User: The target is the UPF0102 protein IPMB12_00420 from Zophobihabitans entericus: MPTRNSGTRSLNKRQIGTRFEIIARDFLQHHGLIFIDQNCYFKGGEIDLIMQDGLCWVFVEVRFRRNSHFGSAAATVNSSKQQRLITSAMLWLQRQGLNPETEEYRFDIFAITGQEKQWITHVFGA

The starting minibinder is: QEIRLDVNGHTFTFRVDASADELRELMRRVSEVIREAAAKGDEPALRELRAFFMTVLILYRKAKRQ

Structure prediction before any mutation:
Amino acid sequence: MPTRNSGTRSLNKRQIGTRFEIIARDFLQHHGLIFIDQNCYFKGGEIDLIMQDGLCWVFVEVRFRRNSHFGSAAATVNSSKQQRLITSAMLWLQRQGLNPETEEYRFDIFAITGQEKQWITHVFGA
Amino acid sequence: QEIRLDVNGHTFTFRVDASADELRELMRRVSEVIREAAAKGDEPALRELRAFFMTVLILYRKAKRQ
């Protein structure tokens, strides 16, 4: 019996979330995006992963579902969460000394359903 | 007056007093080369290019604050 798989079931939520963010970061980097920051917290919101694609700041929501039985990880973002993400992205840009009105940015989803990885770009407009 | 850096066979030059706009254009050029290196799977080049991009980004942020 292989024993190497038994350790993964003991991971806590924080360790599991970090693992998926690393998977997303590595995938996006292999597609030419540049890693900037992760796990940025704001009042009322959080940004999982921040990348840059050319001159565009990319704010990435990383999602996980164990398998498709629990629904797709690529589900859309409701309008309330969209607004919180937009506010958080604007705040993040301001913390960098940048003007959100002059910087180009977008929101993507990186969805992991079981072992399947799905990168969805421009998932909602500002 | 100009700084010249050779990374992964690409030459990047920028002025010591580069403006935010000039640094932004440098970031664009570096990001294009990163995309090319990623398509080739050139990991040593990617490590160098990403480090350089982060340096230019720091300079860009400082220039935008002025």
């Amino acid at each position: 019996m292989p024993t190497r798989n038994s350790g993964t079931r003991s991971l806590n939520k924080r360790q599991i979330g970090t693992r998926f963010e690393i998977i997303a970061r590595d995938f996006l980097q292999h597609h030419g995006l540049i890693f900037i920051d992760q796990n940025c917290y704001f009042k009322g919101g959080e940004i999982d992963l921040i990348m840059q694609d050319g001159l565009c700041w990319v704010f990435v929501e990383v999602r996980f579902r164990r398998n498709s039985h629990f629904g797709s990880a690529a589900a859309t973002v409701n309008s309330s969460k969209q607004q919180r993400l937009i506010t958080s992205a604007m705040l993040w840009l301001q913390r960098q000394g940048l003007n959100p009105e002059t910087e180009e940015y977008r929101f993507d989803i990186f969805a992991i359903t079981g072992q399947e990885k799905q990168w969805i770009t421009h998932v909602f407009g500002a | 007056q100009e700084i010249r850096l050779d990374v992964n066979g690409h030459t990047f030059t920028f002025r010591v007093d580069a403006s935010a706009d000039e640094l932004r254009e440098l970031m664009r050029r570096v990001s294009e080369v990163i995309r090319e290196a990623a398509a080739k799977g050139d990991e040593p080049a990617l490590r160098e290019l990403r480090a350089f991009f982060m340096t230019v980004l720091i300079l860009y942020r400082k220039a935008k604050r002025q």

How does it sit on the target?

Advisor: It docks through two helices. On the first, Arg24, Arg28, Ser31 and Arg35 meet the target's Asp53–Leu55 loop, and binder Ile34 touches the target's own Ile34. The second runs from Arg50, beside target Gln29, across strand residues such as target Trp57, to Arg65, beside target Gly97. All structures and outcomes here are computed predictions, not measurements.

User: Binder Ser31 rests against target Gly54, and binder Arg61 hydrogen-bonds to target Gln96. Ser31Asn with Arg61His: keep or toss, binding-wise?

Advisor: Toss; predicted binding worsens greatly. No reliable pose emerges, and the pair cannot show which substitution is responsible.

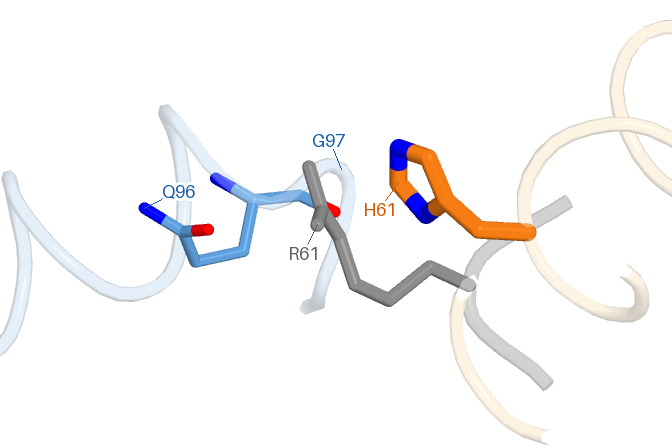
Arg61His overlaid on the earlier pose near target Gln96 and Gly97, with the old side chain gray, the new one orange and target residues blue. Each close-up shows one of several predicted models, with close polar atoms joined by dashes; a bond that most other predictions lack is treated as absent in the text.

User: Arg61Asp alone replaces a residue that bonds to both the backbone and side chain of target Gln96. Is this variant worth pursuing?

Advisor: No, it is predicted to bind far worse than the incumbent, still the starting design. Its placement is uncertain. Aspartate is short and cannot donate arginine's hydrogen bonds, which probably matters here.

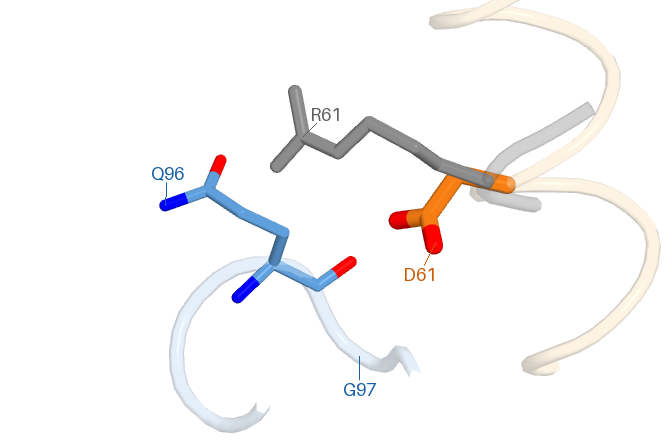
Arg61Asp overlaid on the earlier pose, with target Gln96 and Gly97.

User: Binder Arg35 forms a salt bridge with target Asp53, and binder Phe53 lies against target Ile34 and Gln52. Does Arg35Tyr with Phe53Leu weaken or strengthen the association?

Advisor: It weakens the modelled association sharply. The binder docks differently, with Tyr35 against target Ile22 and Arg25, and Leu53 against target Ile36. Losing the salt bridge, the ring at 53 or both may undo the original arrangement.

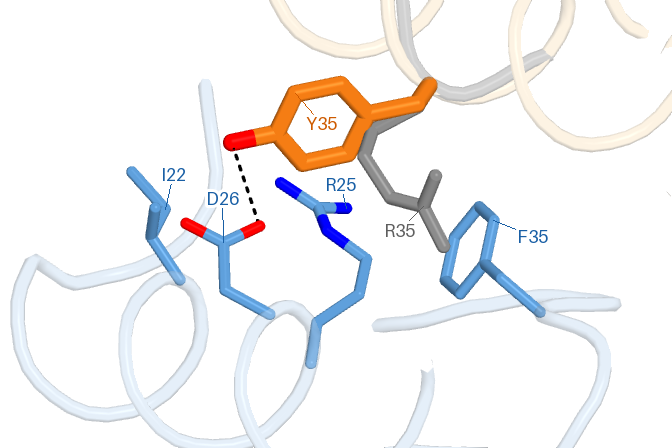
Arg35Tyr near target Ile22, Arg25, Asp26 and Phe35, with the old binder overlaid on the new pose.

User: Phe53Gln changes just that second-helix contact with target Ile34 and Gln52. Is it predicted to strengthen or weaken binding?

Advisor: It is predicted to weaken it greatly, leaving no dependable pose. A polar amide is probably a poor partner for the target's isoleucine.

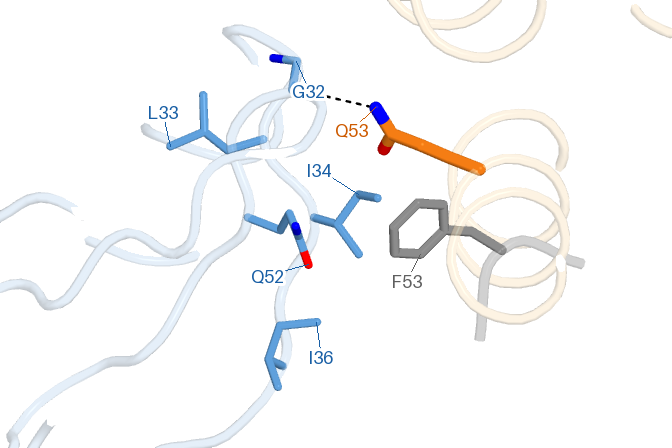
Phe53Gln among target Gly32, Leu33, Ile34, Ile36 and Gln52.

User: Phe53Leu alone puts a different hydrophobic residue at the same spot. Keep or toss?

Advisor: Toss; computed binding is much worse, and the binder finds no clear placement. Hydrophobicity alone seems insufficient, so phenylalanine's size or flat shape may matter. This substitution could also account for the earlier loss alongside Arg35Tyr.

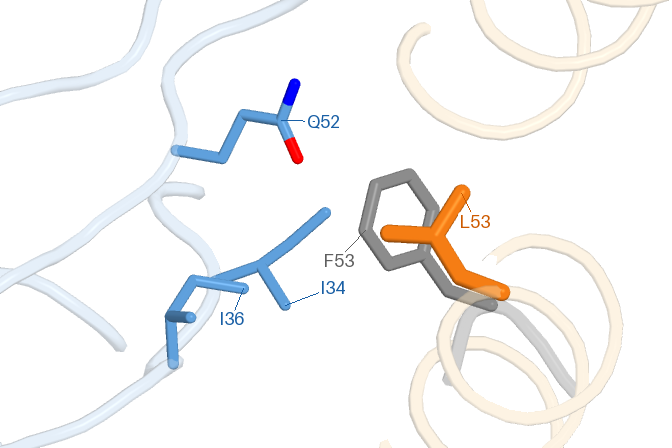
Phe53Leu overlaid on the earlier pose, with target Ile34, Ile36 and Gln52.

User: Tyr60, on the binder's second helix, touches target Leu98 and hydrogen-bonds to target Glu103. Is Tyr60Asp worth pursuing?

Advisor: No, it is expected to bind far worse. Asp60 makes no lasting contact and the binder shifts, gaining contacts along target Ile34 to Ile36 but losing others, including the salt bridge to target Asp53. Aspartate lacks the ring's packing surface and may be repelled by Glu103.

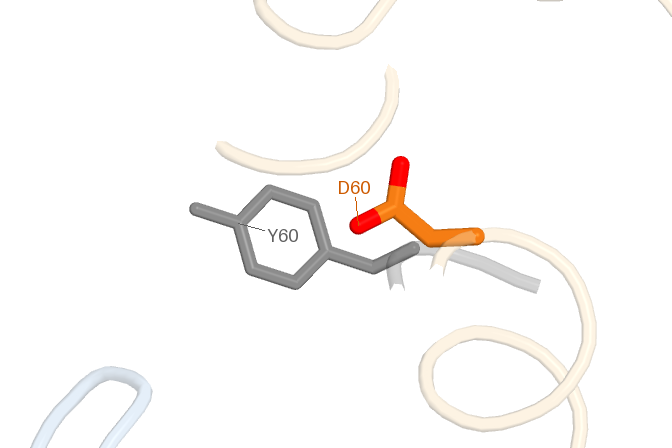
Tyr60Asp with the old binder overlaid on the new pose and no target residue close enough to draw.

User: Ala38, on the binder's first helix, only grazes target Gln29, His30 and Gly32. Does Ala38Glu weaken or strengthen the association?

Advisor: It weakens it severely in the prediction, with no settled pose. There may be too little room for a long, charged side chain.

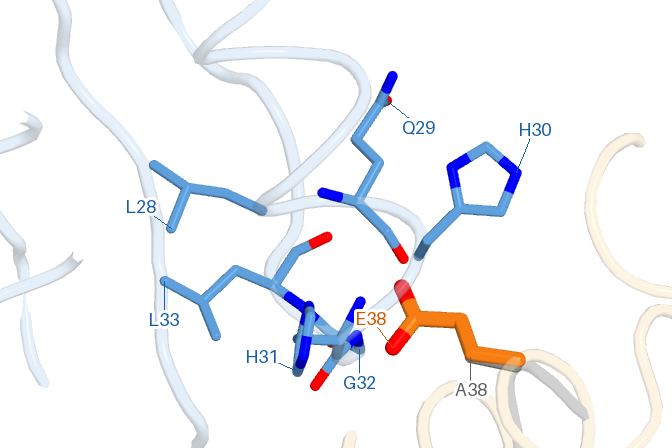
Ala38Glu overlaid on the earlier pose, with the target stretch from Leu28 to Leu33.

User: Binder Arg24 leans on target Leu55, and binder Arg50 touches target Gln29 and bonds to its backbone. Is Arg24Leu with Arg50Ser predicted to strengthen or weaken binding?

Advisor: It is predicted to weaken it greatly. In a different pose, Leu24 has no stable partner, while Ser50 bonds to the backbone of target Phe35 and touches target Ile36. Either arginine may help set the original orientation.

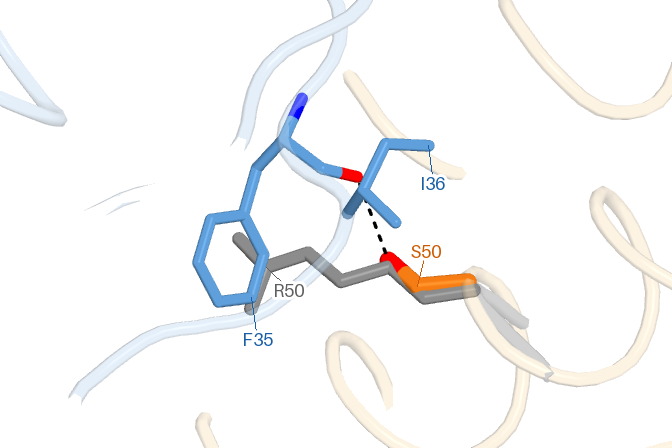
Arg50Ser near target Phe35 and Ile36, with the old binder overlaid on the new pose.

User: Binder Phe53 meets target Ile34 and Gln52, and binder Tyr60 meets target Leu98 and Glu103. Phe53Tyr with Tyr60Ile: keep or toss?

Advisor: Toss; predicted binding falls steeply, and no trustworthy pose remains. The added hydroxyl at 53 may fit poorly, and isoleucine cannot supply the hydrogen bond at 60, but their effects are not separated.

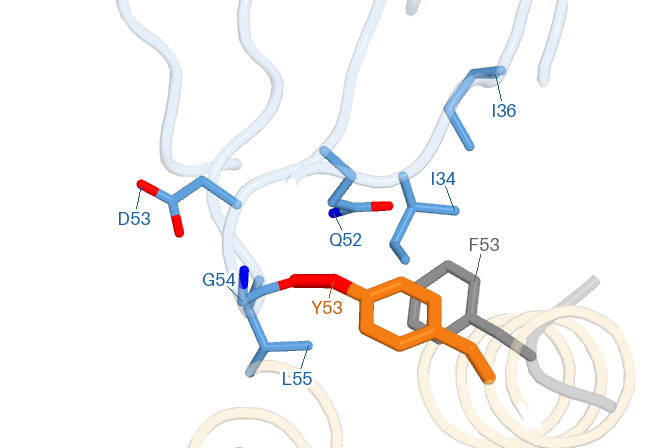
Phe53Tyr with target Ile34, Ile36 and Gln52 through Leu55.

User: Phe53Leu with Arg61Glu alters the ring beside target Ile34 and the arginine bonded to target Gln96. Is that worth pursuing?

Advisor: No, it is modelled as binding far worse, with its position unresolved. Phe53Leu is already damaging alone, so this says little about glutamate, though it too lacks arginine's hydrogen-bond donors.

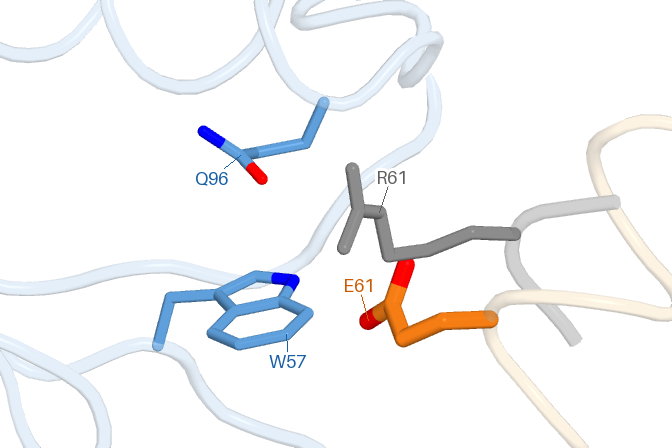
Arg61Glu with target Trp57 and Gln96.

User: Arg28, on the binder's first helix, lies against target Leu55. Does Arg28Asp weaken or strengthen the association?

Advisor: It greatly weakens the computed association. Asp28 holds no steady contact, and the binder slides, picking up contacts with target Phe35, Ile36 and Trp57 while losing the salt bridge to target Asp53 and Tyr60's packing against target Leu98. Aspartate is probably too short to reach Leu55, and its charge may be unwelcome near Asp53.

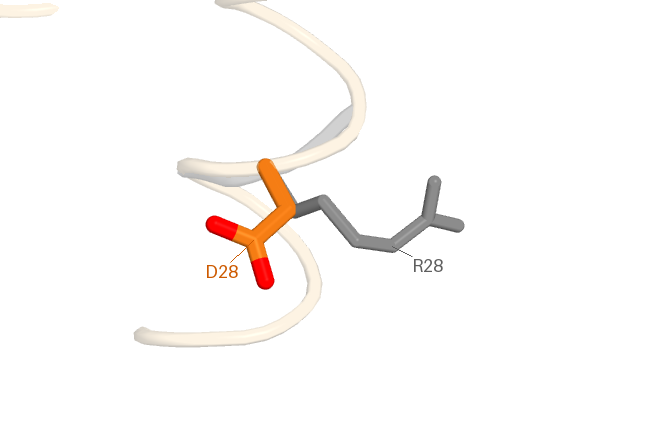
Arg28Asp with the old binder overlaid on the new pose and no target residue within drawing range.

User: Arg35Lys changes the first-helix residue that forms the salt bridge with target Asp53. Is it predicted to strengthen or weaken binding?

Advisor: It is predicted to strengthen it, and this variant becomes the incumbent. Lys35 keeps the salt bridge and also rests against target Gly32. Its slimmer tip may fit better between the two target loops while preserving the charge.

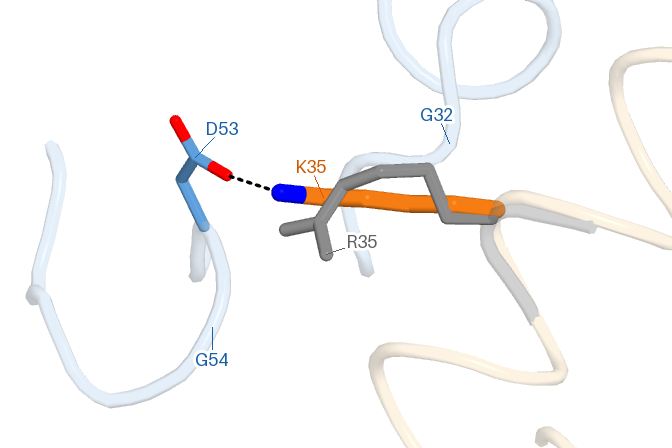
Arg35Lys with target Gly32, Asp53 and Gly54.

User: With Lys35 carried forward, Arg24Trp replaces a residue touching target Leu55. Keep or toss?

Advisor: Toss; expected binding is far below the incumbent's. Trp24 still touches Leu55, but the pose shifts. Binder Arg61 gains a salt bridge to target Glu103, while binder Arg28, Ser31 and Lys35 lose contacts with the target's Asp53–Leu55 loop. The bulky ring may displace the first helix.

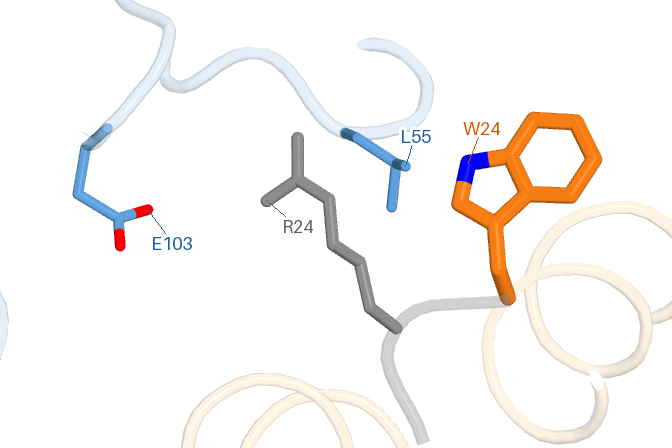
Arg24Trp with target Leu55 and Glu103.

User: Arg24Val puts a smaller side chain at that contact with target Leu55. Is it worth pursuing?

Advisor: No, it is predicted to bind much worse. Val24 retains the contact, but binder Arg28 and Ser31 lose theirs. Binder Arg61 gains target Leu98 and gives up its bond to the backbone of target Gln96. Touching Leu55 seems insufficient; length, flexibility or positive charge may also matter.

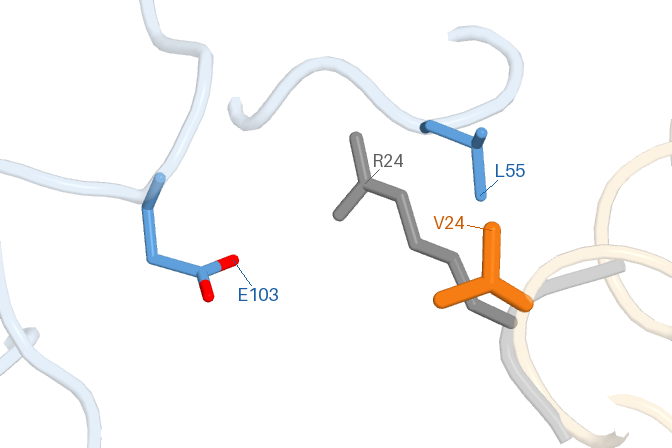
Arg24Val with target Leu55 and Glu103.

User: Binder Ser31 sits against target Gly54, and binder Lys64, near the end of the second helix, lies on target Leu98. Does Ser31Leu with Lys64Tyr weaken or strengthen the association?

Advisor: It weakens the modelled association greatly, and the binder cannot be placed with confidence. Leucine may be too large for the close approach to target Gly54, or tyrosine may sit badly beside target Leu98; the pair leaves this open.

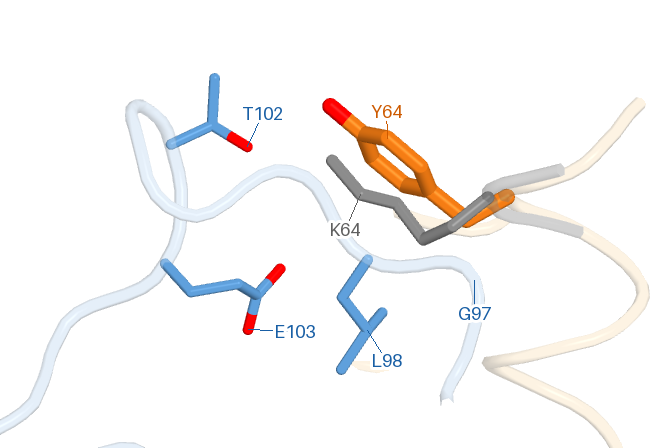
Lys64Tyr overlaid on the earlier pose, with target Gly97, Leu98, Thr102 and Glu103.

User: Binder Arg24 touches target Leu55, and binder Ile34, on the same helix, touches target Gly32 and Ile34. Is Arg24Lys with Ile34Phe predicted to strengthen or weaken binding?

Advisor: It is predicted to strengthen it, so both join Lys35 in the incumbent. Lys24 stays on target Leu55, while Phe34 spreads across target Gln29, Gly32, Leu33 and Ile34. Binder Ser31 and Lys35 gain hydrogen bonds to the backbones of target Gly54 and Gly32, respectively, and binder Ala38 settles against target His30, though binder Arg50 leaves target Gln29. The broader ring may seat the helix better, but neither substitution can be credited alone.

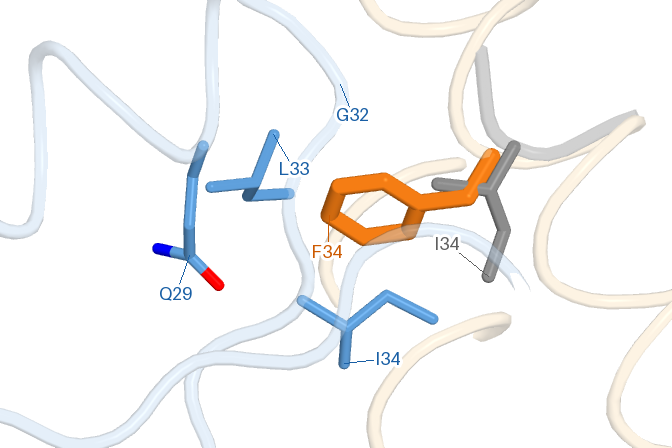
Ile34Phe with target Gln29, Gly32, Leu33 and Ile34.

User: Binder Ser31 now both touches target Gly54 and bonds to its backbone. Ser31Asn alone: keep or toss?

Advisor: Toss; computed binding is far worse than the incumbent's. The binder adopts another pose, in which Asn31 has no consistent partner. Serine probably suits this spot because it offers a hydrogen bond while taking up little room.

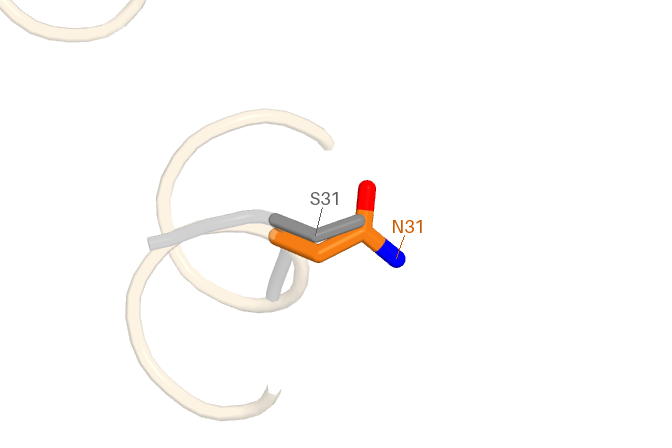
Ser31Asn with the old binder overlaid on the new pose and no target residue near enough to show.

User: Binder Lys24 rests on target Leu55, while binder Arg65 touches target Gly97 and bonds to the backbone of target Arg95. Is Lys24Pro with Arg65Ile worth pursuing?

Advisor: No, it is expected to bind far worse, and no convincing pose appears. Proline may distort the first helix, and isoleucine's side chain cannot make arginine's hydrogen bond, so either could be responsible.

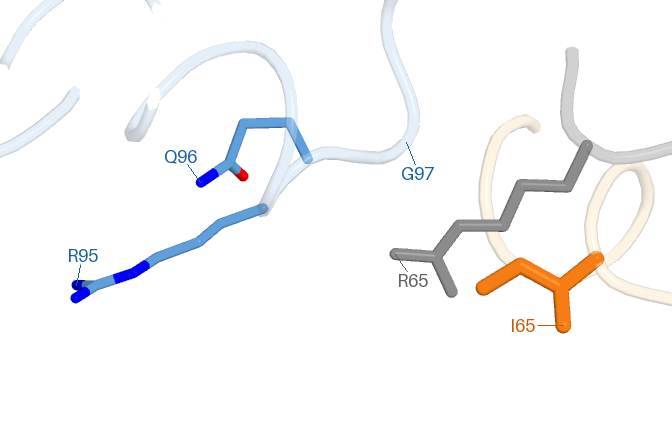
Arg65Ile overlaid on the earlier pose, with target Arg95, Gln96 and Gly97.

User: Which design comes out best overall?

Advisor: The one carrying Arg24Lys, Ile34Phe and Arg35Lys, which is predicted to bind better than the start and has a confidently modelled interface. Its sequence is: QEIRLDVNGHTFTFRVDASADELKELMRRVSEVFKEAAAKGDEPALRELRAFFMTVLILYRKAKRQ

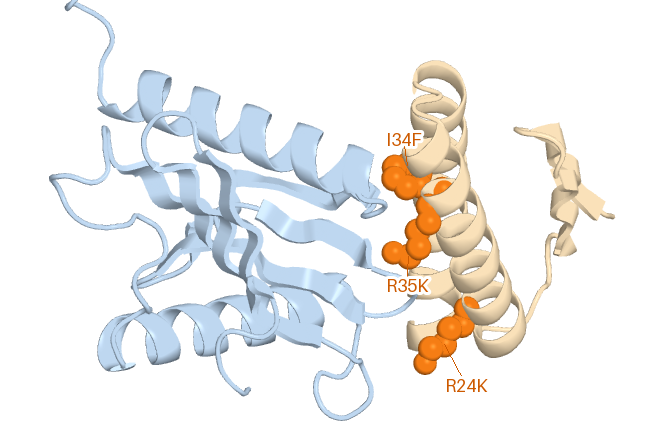
The whole final complex, with the target pale blue, the binder pale orange and the side chains that differ from the start as orange spheres.

User: What does this target want from a binder?

Advisor: On the binder's first helix, the predictions favor long, flexible, positive side chains at 24 and 28 over target Leu55, a small serine at 31 against target Gly54, and lysine at 35 to pair with target Asp53. They also favor phenylalanine at 34, at least together with Lys24, and alanine over glutamate at 38.

On the second helix, they favor keeping Phe53 against the target's strand isoleucines, Tyr60 between target Leu98 and Glu103, and Arg61 donating hydrogen bonds to target Gln96. Binder Arg50, Lys64 and Arg65 also make contacts but change only in pairs, and Glu43, Met54 and Leu57 never change, so their requirements are less certain.

The predictions argue against acidic residues at binder positions 28, 38, 60 and 61, larger side chains at 31, hydrophobic replacements at 24, and removal of the rings at 53 and 60.